# Reshaping a nanobody against a BrnT family toxin

The target is a BrnT family toxin from a Nitrososphaerota archaeon, possibly a single domain of the full protein.

Target sequence: MERLPAAASTPDGKKVTLTRDDWLHVRFRHPEVGNNPAALCKPSPHPDEIHQDRRGGHHALKRIDQRHFLVVIYEFAEGRGGLIRTAFIINEKRKKRRYRTP

The binder is a nanobody, numbered sequentially along its chain and not by an antibody scheme.

Starting sequence: QVQLQESGGGLVQAGGSLRLSCAASGRTSSIAIMGWFRQAPGKEREFVAAINLRSGTPYDADSVKGRFAISRDNAKNTVYLQMNSLKPEDTAVYYCAATLKDDDYEGPNTTIYWGQGTQVTVSS

A model of the two together, with the target as the first chain:
């Protein structure tokens, strides 16, 4: 597992890193995010919103313009620390749909 | 669940052109993105181009922009990579790749399906 130099802190001070394979996934699946893996490190330290999915993954959301958010999903695996697993851009309408609270 | 078969690789002189094809089989209706990566000896696999199969929107790496063009034929579950103005630096194994549509119950689908690869060699 090769890790890229890009790293971020979480709001509670833990470290998350990005692997080359996960970056290839993001580059391929979510090309709107762009070609700079360091951009994926911006949401986790100071997210505008943070949500947790059923698998325990953390969805850190950071507004990037009037209509759009960058979503970074990170998780922790025992013995391996924190990993950024994916990232993508959503608009306000999709954000409300995807992160609806009961 | 998805199988990918590349074709069209070979030996070509610098300045020449080549067209790669990748045919998908299996659960092809679940594929969201198809595209190409390449790997030269001793280097990391790198993104070349991708196309969203629903919208038809293409994306190119900067190193190939203006020289390579990706296209699709959804009826054949096939994508093509037209490679023009080839340089020796383009020499690599080219891999077809596919990702599936997201599954809301399991979160983002991060799996990439890979083809076997096809060799492209550009001689000076």
């Amino acid at each position: 597992m090769e890790r890229l130099p890009a790293a971020a802190s979480t709001p509670d001070g833990k470290k998350v890193t990005l692997t080359r394979d996960d970056w290839l996934h993001v580059r391929f699946r979510h090309p709107e995010v762009g070609n700079n893996p360091a951009a994926l490190c911006k949401p986790s330290p100071h997210p505008d919103e943070i949500h947790q999915d059923r698998r325990g993954g953390h969805h850190a959301l950071k507004r990037i313009d009037q209509r759009h958010f960058l979503v970074v999903i990170y998780e922790f695996a025992e013995g391996r620390g924190g990993l950024i697993r994916t990232a993508f851009i959503i608009n306000e309408k999709r954000k409300k749909r995807r992160y609806r609270t009961p | 669940q998805v199988q990918l078969q590349e074709s069209g690789g070979g030996l070509v002189q610098a300045g020449g052109s080549l067209r790669l094809s990748c045919a998908a089989s299996g659960r092809t209706s679940s594929i969201a993105i198809m595209g190409w990566f390449r790997q030269a000896p001793g280097k990391e696999r790198e993104f070349v181009a991708a196309i969203n199969l629903r919208s038809g929107t293409p994306y190119d790496a900067d190193s190939v922009k203006g020289r390579f063009a990706i296209s699709r034929d959804n009826a054949k579950n096939t994508v093509y990579l037209q490679m023009n103005s080839l340089k020796p630096e383009d020499t690599a194994v080219y891999y077809c790749a596919a990702t599936l549509k997201d599954d809301d119950y399991e979160g983002p689908n991060t799996t990439i399906y890979w083809g076997q690869g096809t060799q492209v060699t550009v001689s000076s």

The site on the target includes a helical stretch carrying L24, H25, F28 and R29, and a strand surface carrying I73 and T86. The nanobody starts with framework and CDR side chains gathered around the target's F28, while CDR3 reaches across to the strands. All structures and outcomes here are computed, not measured. Each design modifies the current lead, the best so far, which is initially the starting sequence.

## Around the target's F28

I to V at position 33 and G to V at position 35: predicted binding deteriorates sharply versus the starting design. In CDR1, I33 lies against the target's F28 and R29, and G35 just grazes F28. The variant has no reliable docked position. A side chain at 35 may crowd F28, though the changes are not separated here.

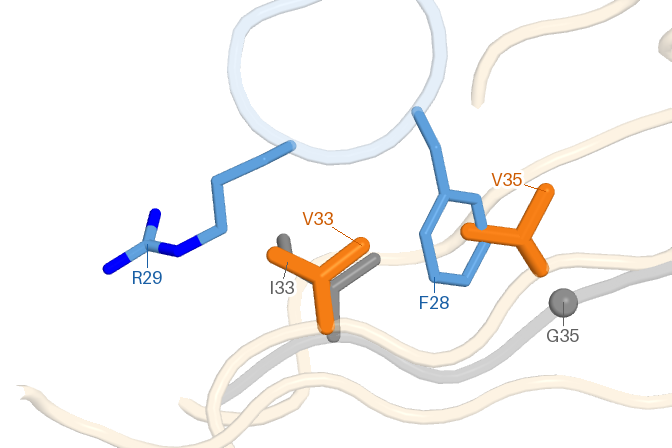
Binder changes I to V at 33 and G to V at 35, laid onto the earlier pose near target F28 and R29, with old side chains gray, new ones orange and the target blue. Throughout, dashed lines are the polar contacts of just the one model drawn; the text follows the consensus of the predictions, so the two can differ.

In terms of predicted binding, T to W at position 99 is a large step backward. The small CDR3 threonine fits against the target's F28 and R29, whereas tryptophan leaves no convincing complex. Its rigid indole is probably too large for this space.

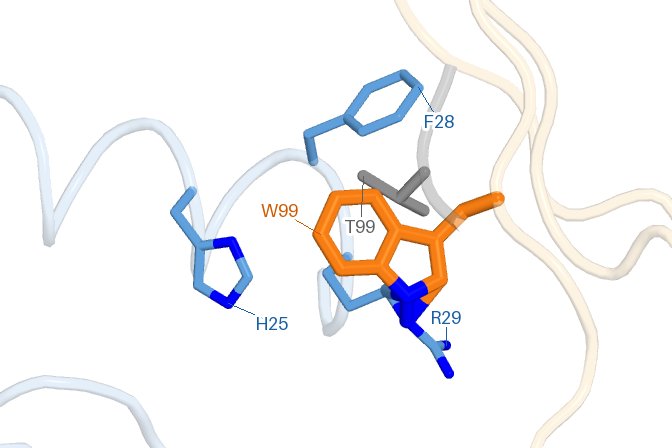
T to W at binder position 99, with target H25, F28 and R29.

The next design changes A to N at position 32, A to N at position 97 and P to L at position 108. The outcome for predicted binding is a steep decline. A32 only brushes the target's R29, A97 meets F28, and P108 rests on I73 and T86. No dependable pose survives. A polar amide at 97 could suit the phenyl ring poorly, but any of these changes might be responsible.

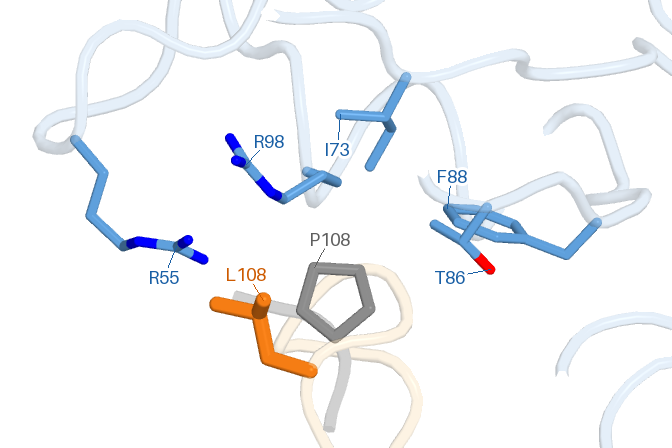
P to L at binder position 108, with target R55, I73, T86, F88 and R98.

Y to W at position 59 and T to I at position 99: predicted binding improves over the current lead. In CDR2, tyrosine touches only the target's P31. Tryptophan keeps that contact, reaches F28 and hydrogen-bonds to its backbone. I99 meets target F28 and R29 as threonine does, but with a wholly nonpolar surface. Either change could help enclose F28, and both are carried forward.

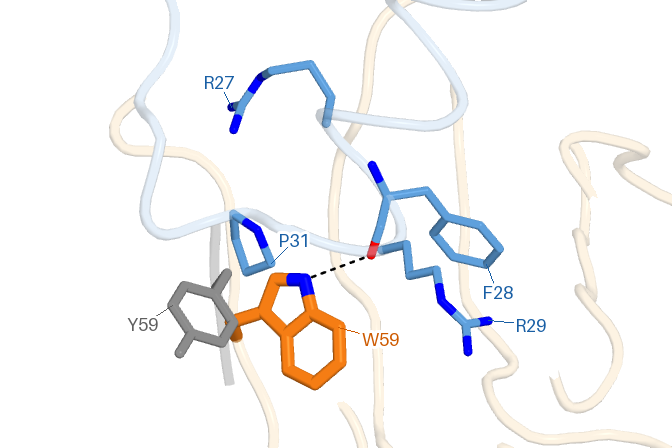
Y to W at binder position 59, with target R27, F28, R29 and P31.

In terms of predicted binding, A to G at position 32 is neither a gain nor a loss. Removing the methyl group ends a marginal contact with the target's R29. Elsewhere, binder P108 leaves target I73 and T86, while binder E106 gains a salt bridge to target R98. Position 32 seems to contribute little, and alanine stays.

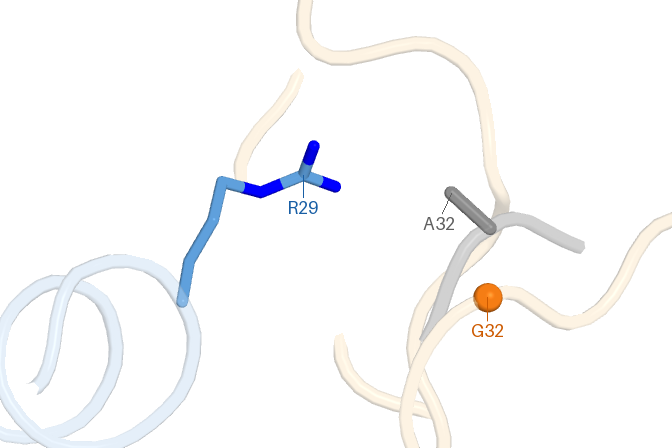
A to G at binder position 32, beside target R29.

## CDR3 and the strand surface

The binder now changes L to F at position 100 and E to M at position 106. Predicted binding is essentially unchanged, so neither is kept. Position 100 hydrogen-bonds to the target's R29 through the backbone, which phenylalanine does equally well. E106 has a backbone hydrogen bond with target R55, while methionine only skims D53, R55 and H59. That bond appears dispensable.

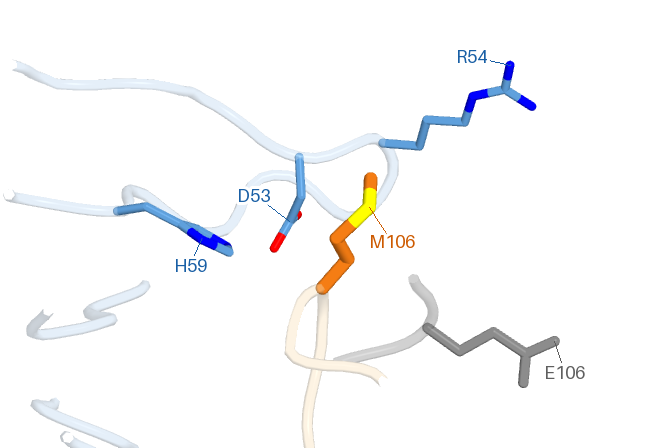
E to M at binder position 106, with the old binder laid onto the new pose, near target D53, R54 and H59.

P to I at position 108: predicted binding holds steady. Isoleucine retains the contact with target I73 and trades T86 for R85. Hydrogen bonds from binder E106 to target R55 and from binder T110 to target R85 disappear. The proline ring does not look essential, but it remains in the lead.

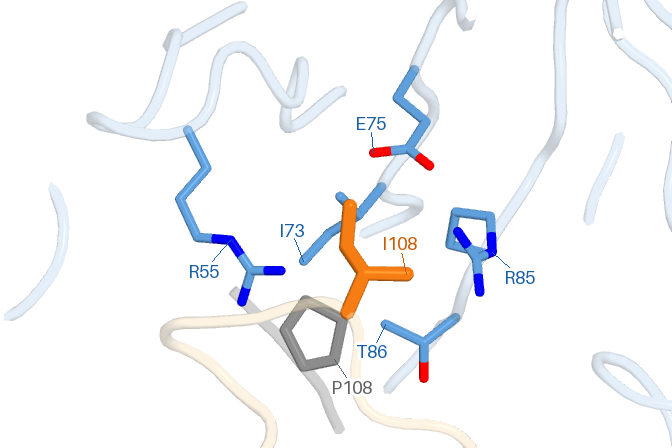
P to I at binder position 108, with target R55, I73, E75, R85 and T86.

In terms of predicted binding, combining I to V at position 33, I to L at position 99 and G to L at position 107 is an improvement. V33 keeps the target's F28 but lets go of R29, and L99 adds H25 to both of those. Where glycine hardly meets the target, L107 lies against R55, G57, E75 and R85, with backbone hydrogen bonds to D53 and R55. Binder D102 and D104 also gain salt bridges to target R55 and R29, respectively. All three changes enter the lead, with the credit undivided. Since V33 is tolerated here, valine at 35 looks the likelier cause of the first design's decline.

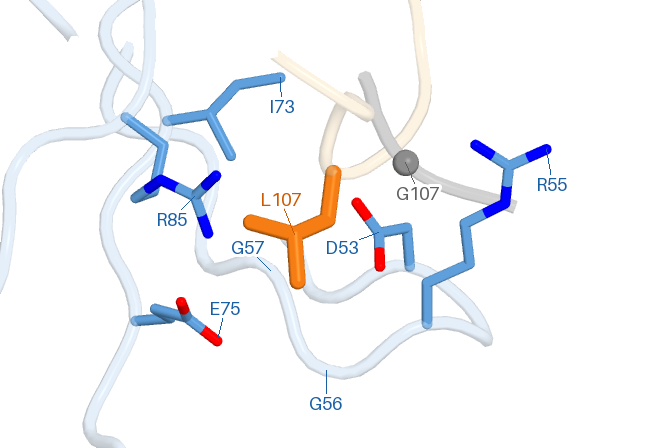
G to L at binder position 107, with target D53, R55, G57, E75 and R85.

## CDR2 and the CDR3 loop

A single change is made to the binder: W to I at position 59. The outcome for predicted binding is a large decline. Isoleucine still touches the target's P31 but no longer reaches F28, and binder I112 loses F28 as well. This suggests that a broad aromatic side chain at 59 helps seat the helix in a way that a shorter aliphatic one cannot.

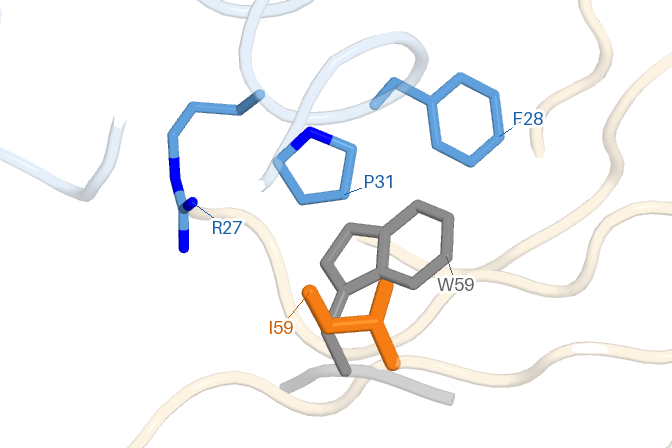
W to I at binder position 59, with target R27, F28 and P31.

L to R at position 99, D to S at position 104 and L to S at position 107: predicted binding deteriorates greatly, and the nanobody docks differently. R99 still meets the target's F28 and R29, and hydrogen-bonds to the R29 backbone. S104 gives up the salt bridge to R29 for a backbone hydrogen bond with target N91, and S107 holds no lasting contact. Adding positive charge and removing negative charge near R29 may be unfavorable, although no change is isolated.

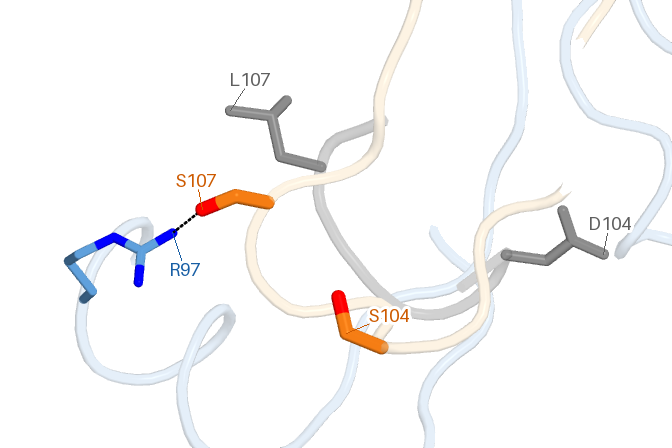
L to S at binder position 107 and D to S at 104, with the old binder laid onto the new pose, near target R97.

In terms of predicted binding, N to Q at position 52 with L to F at position 107 is a step backward. Glutamine loses a faint CDR2 contact with the target's R29. Phenylalanine keeps only target R55 from leucine's patch, without the backbone hydrogen bonds, and the salt bridges from binder D102 and D104 go too. The ring may displace the loop, but a contribution from Q52 cannot be excluded.

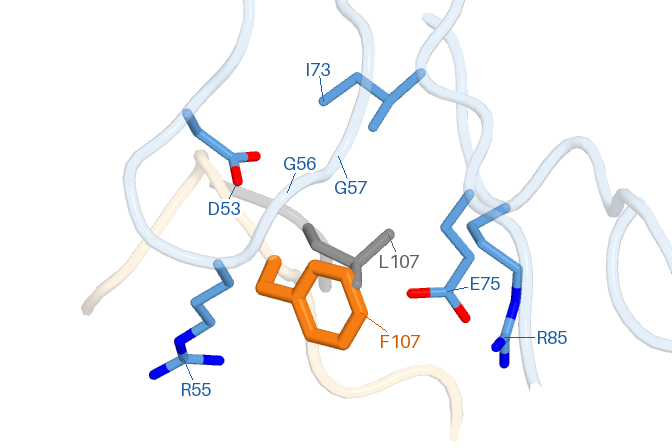
L to F at binder position 107, with target D53, R55, G57, E75 and R85.

## The end of CDR3 and the target's H25

The binder next changes T to R at position 110. The outcome for predicted binding is a decline. Threonine hydrogen-bonds to the target's D22 and R85 and rests against H25. Arginine forms a salt bridge with D22 but brings its positive charge close to R85, while binder W59 slips off target F28. Repulsion and extra bulk plausibly outweigh the new ion pair.

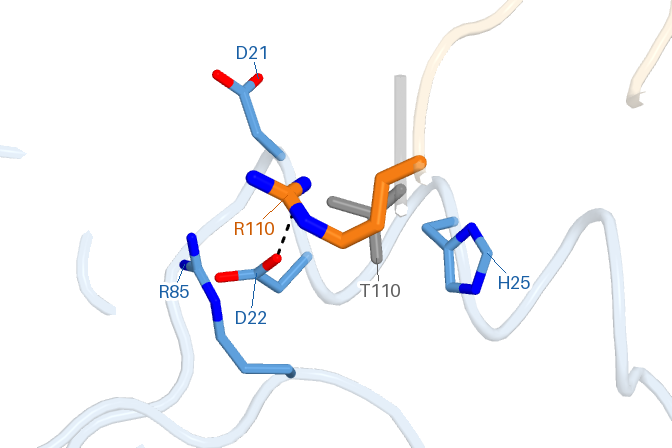
T to R at binder position 110, with target D21, D22, H25 and R85.

I to Y at position 112: predicted binding improves over the current lead. Isoleucine touches the target's L24 and F28. Tyrosine keeps F28 and adds a hydrogen bond to H25, so a ring with a polar tip seems to suit these neighboring residues. In the framework, binder R45 gains a backbone hydrogen bond with target R20, and binder D62 bonds to target N35, although T110 loses its hydrogen bonds. Y112 is carried forward.

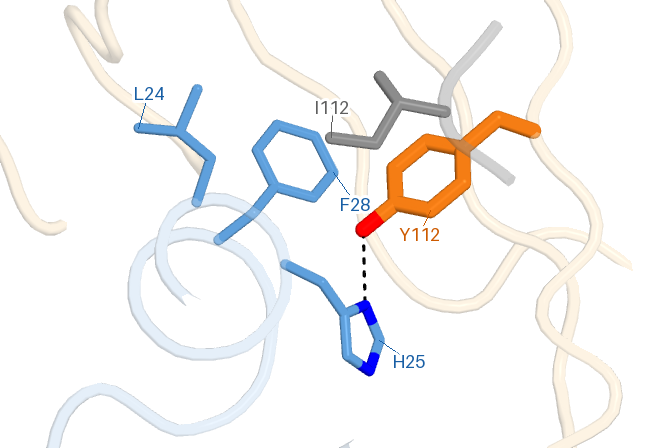
I to Y at binder position 112, with target L24, H25 and F28.

## The CDR1 and CDR3 contacts

In terms of predicted binding, L to I at position 99 with L to G at position 107 is neither a gain nor a loss. Isoleucine meets the target's F28 and R29 just as leucine does. Glycine surrenders leucine's broad patch, only grazing target H25, R55 and T86. The contacts do not explain why this costs so little. The lead stands.

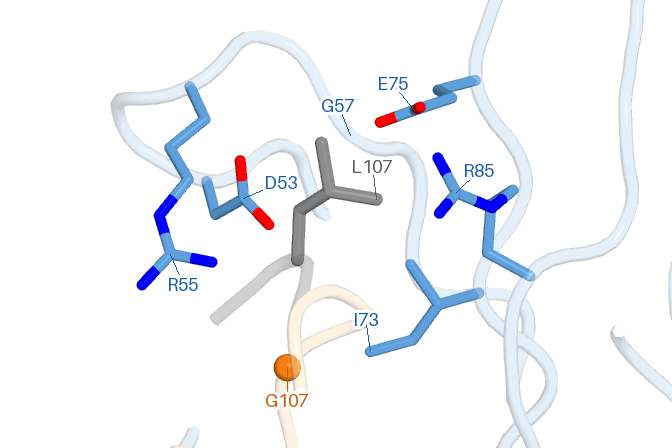
L to G at binder position 107, with target D53, R55, G57, I73, E75 and R85.

One change is then made alone: L to G at position 107. Predicted binding again stays level, and the lead keeps leucine. Glycine has no persistent target contact, and binder E106 loses its salt bridge to target R54. With Y112 present, L107 appears optional despite everything it touches.

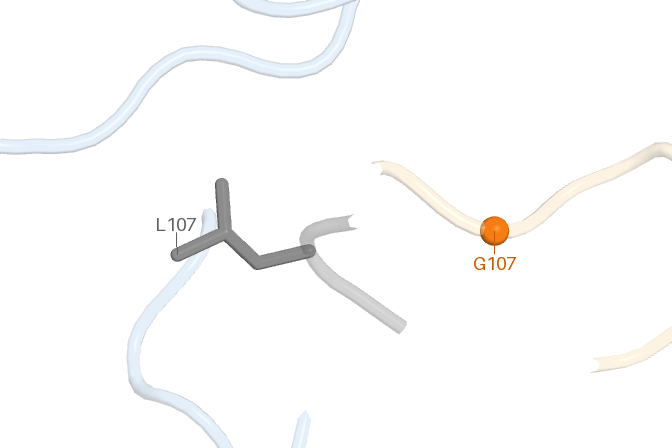
L to G at binder position 107, with the old binder laid onto the new pose and no target residue close enough to draw.

V to I at position 33: predicted binding holds steady. The extra carbon restores contact with the target's R29 alongside F28, while binder W59 loses its hydrogen bond to the F28 backbone. Either branched side chain seems adequate, and valine stays.

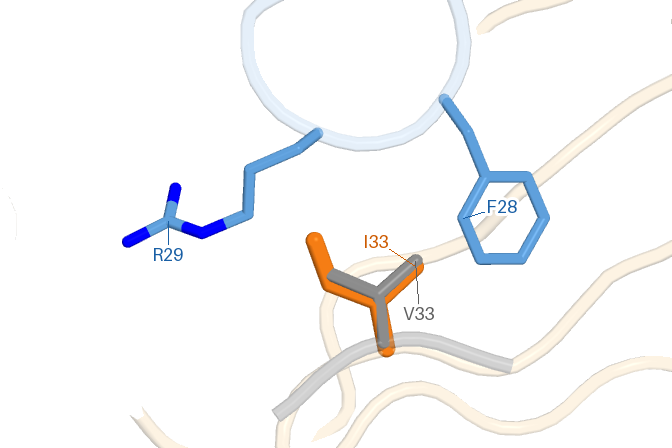
V to I at binder position 33, with target F28 and R29.

In terms of predicted binding, V to I at position 33, G to Y at position 35 and D to E at position 104 together are a major step backward. The lead has V33 and G35 beside the target's F28, and D104 paired with R29, but this variant cannot be placed reliably. I33 alone is tolerated and glutamate preserves the charge, so crowding by Y35 is the likeliest explanation, though it is not isolated.

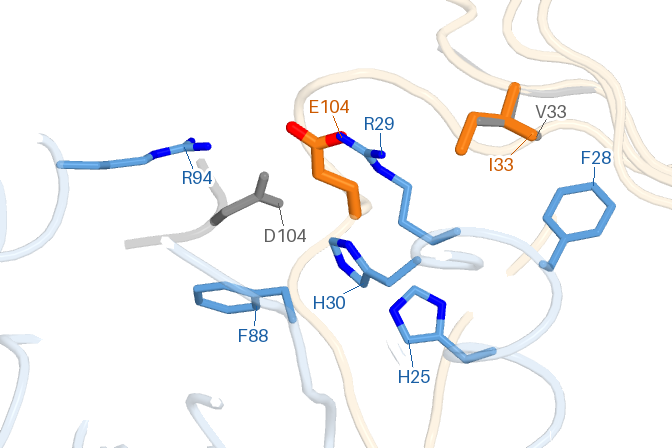
D to E at binder position 104 and V to I at 33, laid onto the earlier pose, with target F28, R29, H30 and F88.

The binder changes V to I at position 33 and L to I at position 99. The outcome for predicted binding is no real change. Both isoleucines touch the target's F28 and R29, the latter a contact that V33 lacks. Binder W59 again loses its hydrogen bond to F28, while binder D60 gains a backbone bond with target R27. These similar side chains look interchangeable, and the lead is retained.

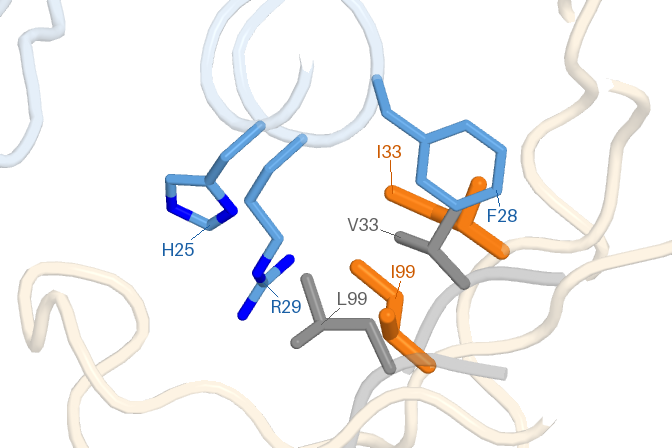
L to I at binder position 99 and V to I at 33, with target H25, F28 and R29.

## What this target wants

The best design overall is the one that introduces Y112, and it also carries V33, W59, L99 and L107. It is predicted to bind far better than the starting nanobody, with moderate confidence in the modelled interface.

Final sequence: QVQLQESGGGLVQAGGSLRLSCAASGRTSSIAVMGWFRQAPGKEREFVAAINLRSGTPWDADSVKGRFAISRDNAKNTVYLQMNSLKPEDTAVYYCAALLKDDDYELPNTTYYWGQGTQVTVSS

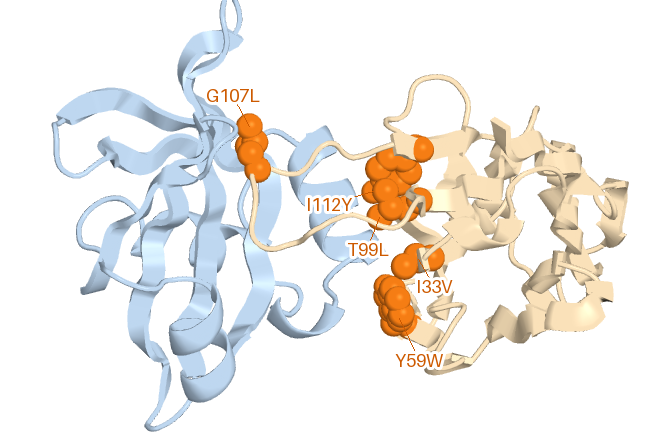
The final complex, with the target pale blue, the binder pale orange and side chains that differ from the start as orange spheres.

The predictions favor a close, largely nonpolar enclosure for the target's F28, built from binder positions 33, 37, 47, 50, 59, 97, 99 and 112. The clearest preferences are tryptophan over isoleucine at 59, spanning target F28 and P31, and tyrosine over isoleucine at 112, bonding to target H25. Valine or isoleucine serves at 33, and leucine or isoleucine at 99.

Around this core, binder E44, D103, D104 and E106 pair with target arginines in the model, although their individual value is untested. CDR3 covers the strand surface more permissively, accepting leucine or glycine at 107 and proline or isoleucine at 108.

The predictions argue against tryptophan at 99 and arginine at 110. More tentatively, because these changes come only in combinations, they disfavor any side chain at 35, asparagine at 97, arginine at 99 and phenylalanine at 107.